Engineer: This site on a Sinorhizobium BON domain-containing protein sets nonpolar helix residues among acidic and basic ones, so a binder has to cover greasy patches without stranding charges.

The target is: MILVTHDPSRQNCQGSDSASLIASVRCAIASEVPFDVTNLSYRVLGDSIVIEGNVVKRSDAELIHRIAEDIAGQGRVIMRVGGINH

The starting nanobody, numbered sequentially rather than by an antibody scheme, is: QVQLQESGGGLVQPGGSLRLSCAASGSGFSIITRGWYRQAPGKQREQVATILRSGNAFYADSVKGRFTISRDNAKNTVYLQMNSLKPEDTAVYYCNALSMDSYGRVDRSWGQGTQVTVSS

The two are predicted to dock like this:
């Protein structure tokens, strides 16, 4: 049983089971980064999560990547992001 | 950078309990996530529990319902309460933290590891 807050903006920040992995990762990233990530897409590929889209800075992509690893597991995040500038 | 001090590992019988602690110190960064990983002999390191700045917690399926991660912000410390321990929980447990400095640089810090042994 995972203890979950009732904050509606983080409603999908539940469990780490395979059925909720995308929701957990999306929610963790949205709650922890200081920039807009609504343009990112998420899908499962085997035992990994793939995160696609565009970010402004390489450091933003790094933050997204490392947060996702804390949910999905080390080595289980595939980043397919590009930058508009920088 | 982030410095992590772990404690609480040891030898325990099956069905027993242990509480791990991880105190963070240092300045010039924001901690984004805190958590615990473990590595048993001959196995890959695996995520056990993660707590976000928001307070939301995530667990590996193998420990759900038995382990609880919590924090004390005043002491900058996270805890892992491990109940109903099984021999397969035997591993070196590593505290970790994901942090960001004022330039947006991200770093992951690890503790030295603490051995948890559940003897059958």

How do they meet?

Analyst: Every structure and binding effect here is computed, not measured. The nanobody's CDR2 lies against target A28, E32 and I71, while CDR1 and CDR3 cover target L63 and I67. Binder T33, Y37, T50 and R108 gather around target D70.

Engineer: What does L52M/S54D do in CDR2?

Analyst: It ranks far lower. Binder L52 packs against target A28 and E32, and the S54 backbone hydrogen-bonds to E32. The variant has no reliable pose. An aspartate beside E32 may be repelled, but the swaps cannot be separated.

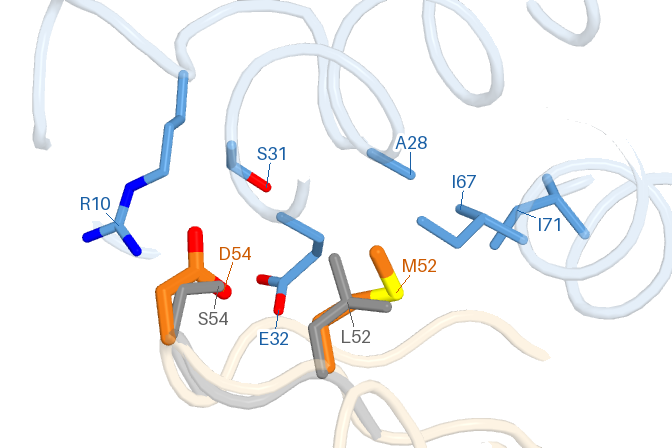
L52M/S54D overlaid on the earlier pose near target A28 and E32, with old side chains gray, new ones orange and target residues blue. Throughout, dashed lines are the polar contacts of just the one model drawn; some don't hold up in repeat predictions, and the text doesn't count them.

Engineer: And F58Y/L98F, in CDR2 and CDR3?

Analyst: Predicted binding is reduced. Binder F58 rests on target C13, Q14, S24 and I71, and L98 on R66 and I67. Both side chains grow, and with the new placement uncertain, either could be responsible.

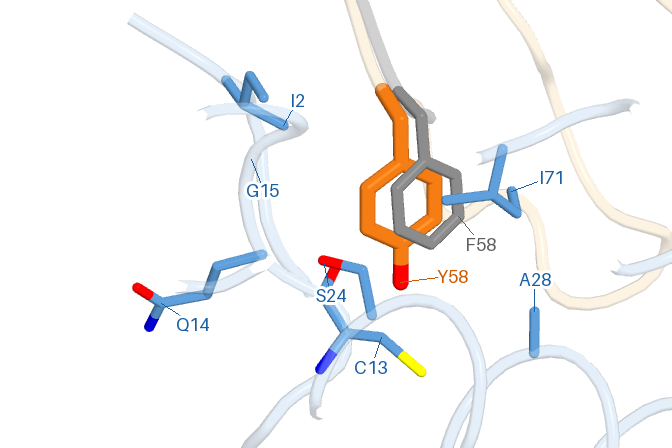
F58Y overlaid on the earlier pose near target C13, S24 and I71.

Engineer: How about T50G/V106R?

Analyst: That is predicted to bind far worse, with no dependable pose. Glycine removes the side chain that binder T50 lays against target D70. V106 sits on target E62, L63 and R66, where arginine might be crowded or repelled by R66.

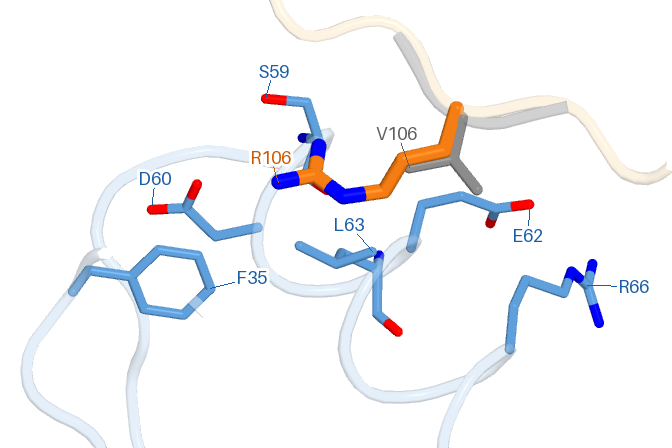
V106R overlaid on the earlier pose near target E62, L63 and R66.

Engineer: What about T50Y/N56L?

Analyst: It ranks lower, and its placement is doubtful. Binder T50 hydrogen-bonds to the backbone of target D70, whereas N56 only grazes C13. A ring may not fit where threonine does, though leucine could also contribute.

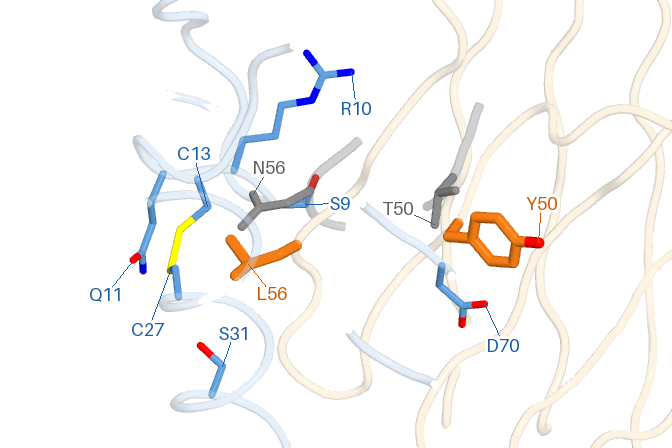
T50Y/N56L with target R10, C13 and D70.

Engineer: And T50K/R53Y?

Analyst: The pair is predicted to diminish binding sharply. Lysine might seem suited to target D70, but no clear pose supports that pairing. Tyrosine also cannot reproduce the salt bridge from binder R53 to target E32. The starting sequence remains the working design.

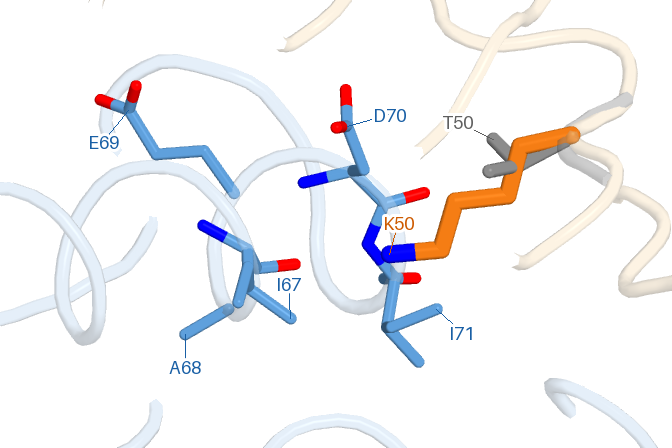
T50K overlaid on the earlier pose near target D70 and I71.

Engineer: What does F58Y do alone?

Analyst: It ranks higher and becomes the working design. The ring keeps target C13, S24 and I71, and trades Q14 for A28. No new hydrogen bond appears, so a better seating of the ring may explain it. This also suggests that L98F is the liability in the earlier pair.

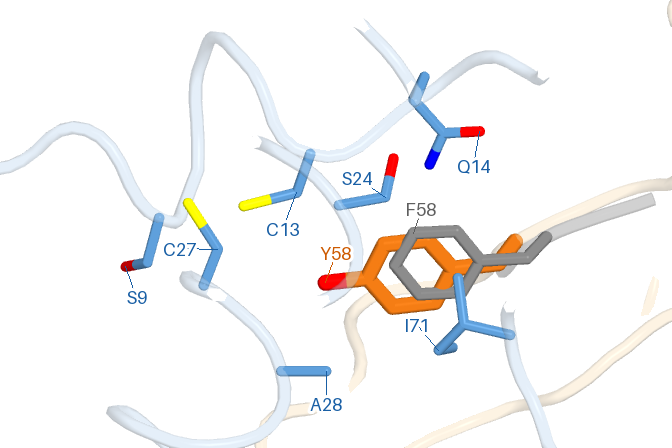
F58Y with target C13, S24, A28 and I71.

Engineer: What happens with L52Q?

Analyst: Predicted binding is essentially unchanged, so leucine stays. Glutamine keeps the packing on target A28 and E32 and adds a hydrogen bond to the A28 backbone, while binder N56 gains one to target S31. Losses elsewhere, including the bond from binder Y37 to target D70, may cancel those gains.

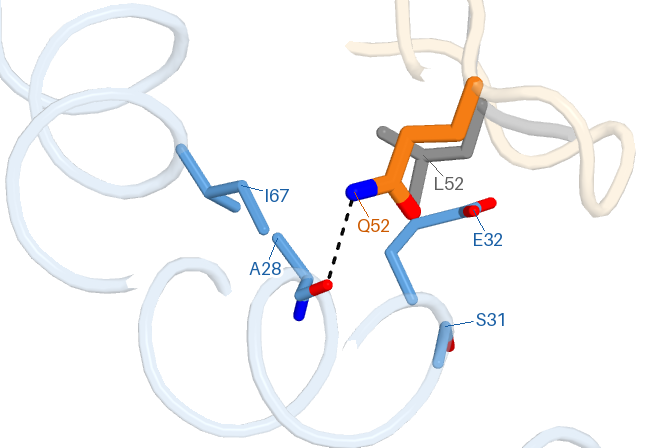
L52Q with target A28, S31 and E32.

Engineer: And T33S/A57N, across CDR1 and CDR2?

Analyst: This variant is predicted to bind worse. Serine preserves the hydrogen bond to target D70. However, the backbone bond from binder position 57 to target Q14 disappears, as does the bond from binder D61 to target S16. That points toward A57N without isolating it.

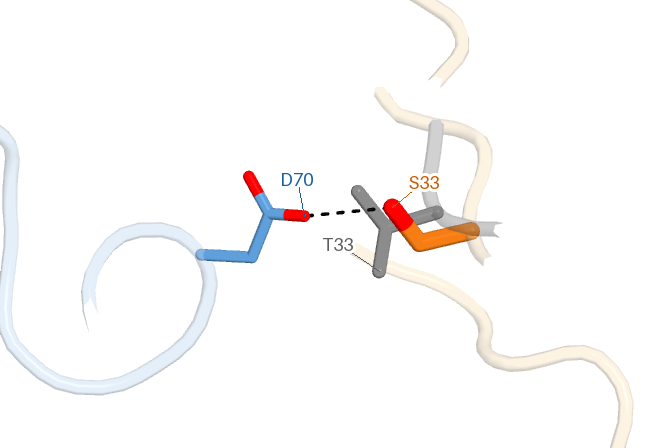
T33S with target D70.

Engineer: How does Y58D/Y59H fare?

Analyst: It ranks far lower and cannot be placed with confidence. Binder Y59 only brushes target Q14, but Y58 covers a largely nonpolar patch including A28 and I71. Putting a short, charged aspartate there is the likelier problem.

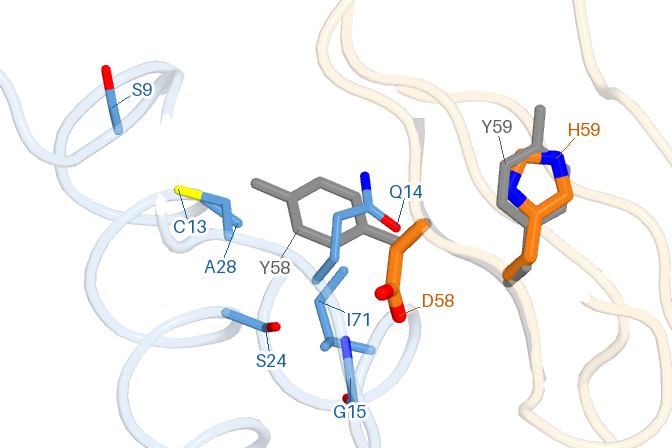
Y58D/Y59H overlaid on the earlier pose near target Q14, A28 and I71.

Engineer: And L52P/Y58S?

Analyst: Predicted binding is greatly reduced, leaving no trustworthy pose. Serine gives up the ring over target I71, and proline may distort CDR2 where leucine meets target A28 and E32. Either could suffice.

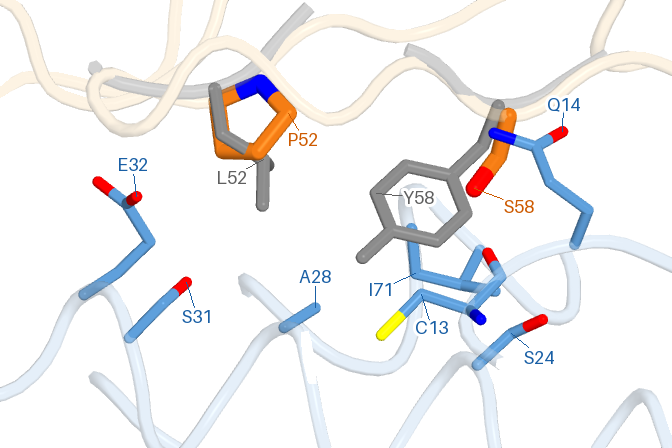
L52P/Y58S overlaid on the earlier pose near target A28, E32 and I71.

Engineer: What about R108G in CDR3?

Analyst: That single swap ranks far lower. Binder R108 forms a salt bridge with target D70 and a hydrogen bond to the R66 backbone. Glycine offers neither and the pose becomes uncertain, suggesting that the arginine is an anchor.

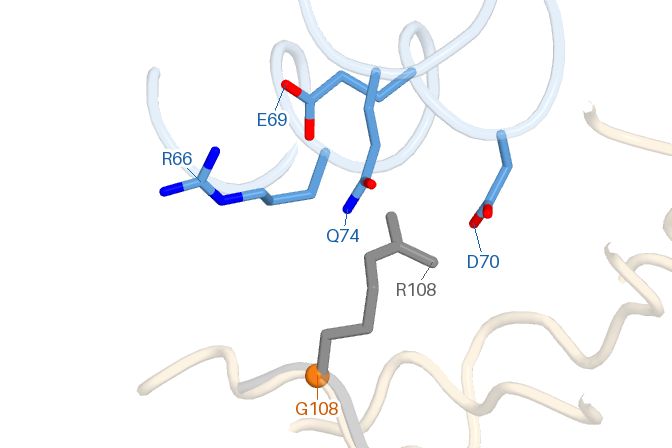
R108G overlaid on the earlier pose near target R66 and D70.

Engineer: And I32F/G104A, in CDR1 and CDR3?

Analyst: The pair is predicted to boost binding and joins the working design. Binder F32 keeps target L63 but leaves I67, which binder T33 picks up. A104, like the glycine, only skims target S59. Framework Q47 gains a bond to the target D70 backbone, while binder Y37 and S54 lose theirs to D70 and E32. The benefit may come from repacking, and neither swap can claim it alone.

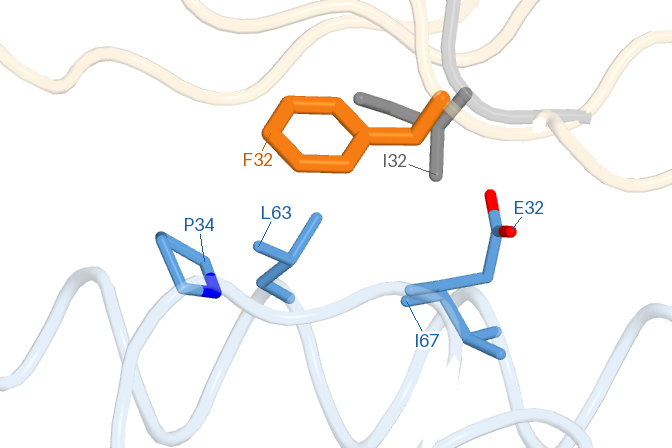
I32F with target E32, L63 and I67.

Engineer: What does S54A/M100R do?

Analyst: Predicted binding is improved, and both swaps are carried forward. Position 54 stays at the fringe. Binder M100 packs on target L63, whereas R100 forms a salt bridge with D60 and a hydrogen bond to S59. The pose shifts, adding backbone bonds from binder T33 to target E32 and from A104 to S59, while R53 loses its salt bridge. The new charge pair plausibly helps, though it is not isolated.

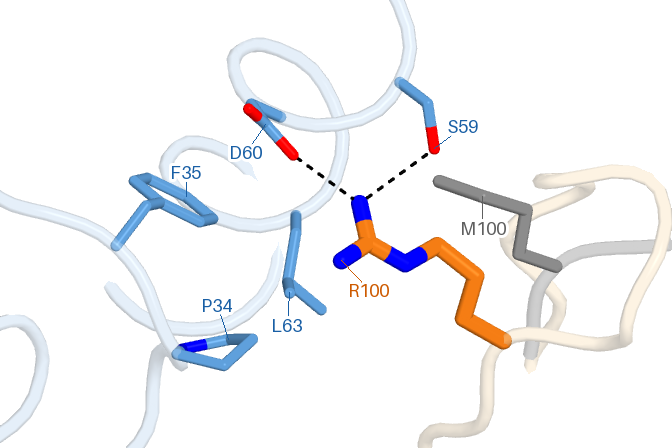
M100R with target S59, D60 and L63.

Engineer: And N56Y in CDR2?

Analyst: It is predicted to bind far worse. Binder N56 hardly reaches target T5 and C13, but tyrosine lands on R66 in a shifted pose. Binder T33 loses its backbone bond to target E32 and its packing on I67, so the ring seems to disturb the wider fit.

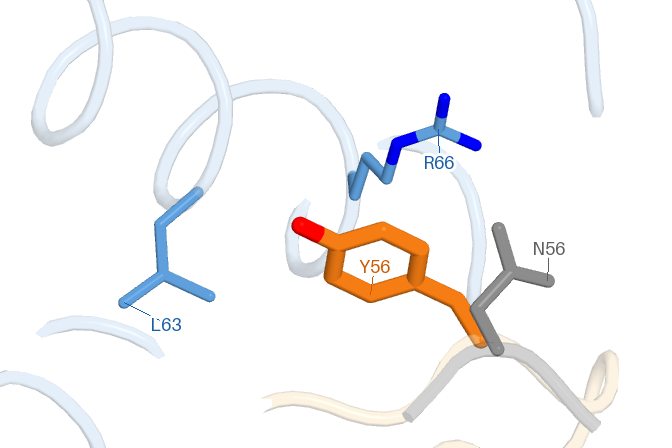
N56Y with target L63 and R66, the old binder overlaid on the new pose.

Engineer: How about R53H/Y58F?

Analyst: It ranks about level and is not kept. Histidine retains the bond from its own backbone to target E32 but loses arginine's other contacts there. Phenylalanine still covers target I71, exchanging L3 for Q14 and S24.

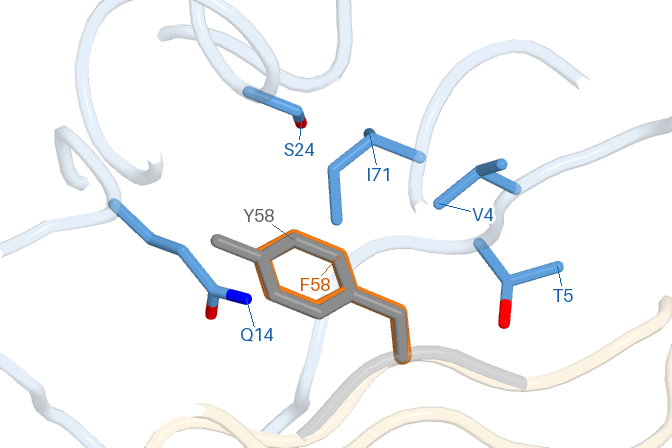
Y58F with target Q14, S24 and I71, the old binder overlaid on the new pose.

Engineer: And R53H by itself?

Analyst: Predicted binding is again about unchanged, so arginine stays. The backbone bond to target E32 survives, although binder F32 and T33 lose some packing. In this pose, the arginine side chain appears dispensable, and so, judging by the previous variant, does the Y58 hydroxyl.

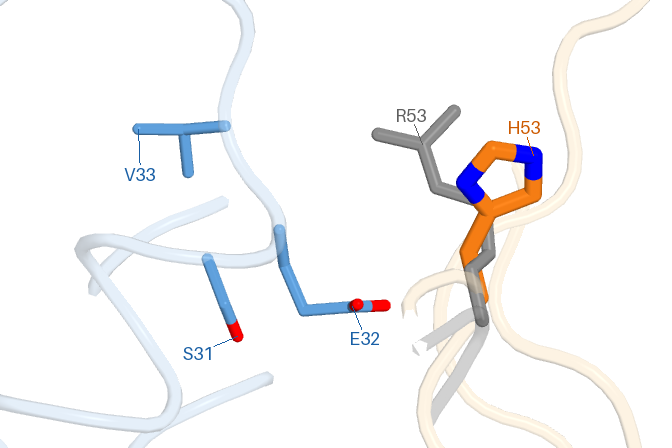
R53H with target S31, E32 and V33.

Engineer: What about A54Y?

Analyst: It ranks about the same, and alanine is retained. Tyrosine turns glancing contact with target R10, S31 and E32 into packing on S31. This edge position seems to have room for a ring but little to reward it.

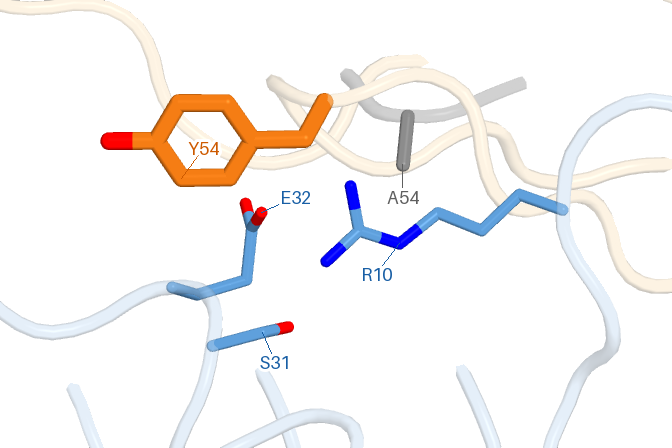
A54Y with target R10, S31 and E32.

Engineer: And R108P?

Analyst: It is predicted to diminish binding heavily, with no credible pose. Proline removes the salt bridge to target D70 and may also strain the backbone. Since flexible glycine fares badly too, the missing arginine is the simplest shared explanation.

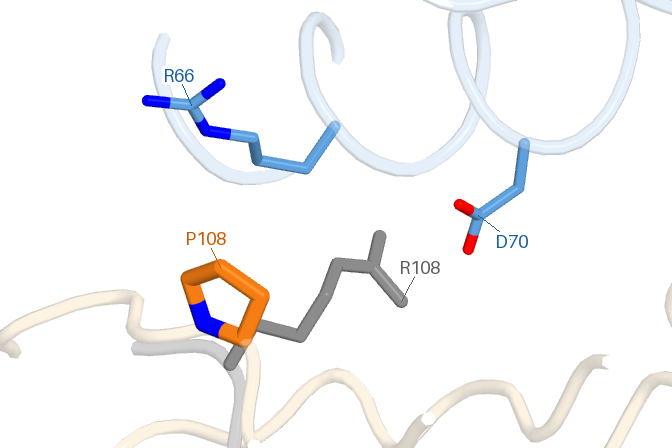
R108P with target R66 and D70.

Engineer: Which design comes out best, and what does this target want?

Analyst: The best carries I32F/S54A/F58Y/M100R/G104A and ranks far higher than the start, with a confidently modelled interface.

Its sequence is: QVQLQESGGGLVQPGGSLRLSCAASGSGFSIFTRGWYRQAPGKQREQVATILRAGNAYYADSVKGRFTISRDNAKNTVYLQMNSLKPEDTAVYYCNALSRDSYARVDRSWGQGTQVTVSS

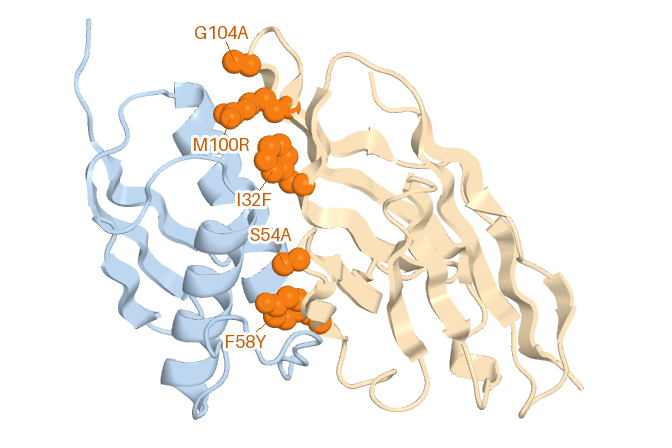
The final complex, with the target pale blue, the binder pale orange and side chains that differ from the start as orange spheres.

Analyst: The predictions favor arginine at binder 108 against target D70, with threonines at 33 and 50 around that same acid. They favor an aromatic ring at 58 over target I71, and nonpolar F32, L98 and V106 around target L63. Arginine at 100 facing target D60 fits too, though its support, like that of F32, comes from paired swaps. Near target E32 there is more latitude: 52 accepts leucine or glutamine, 53 arginine or histidine, and 54 alanine or tyrosine.

They disfavor removing R108, putting tyrosine at 56 and, probably, phenylalanine at 98. On the weaker evidence of paired swaps, they also argue against replacing T50, putting a small polar residue at 58, or introducing proline at 52 or aspartate at 54.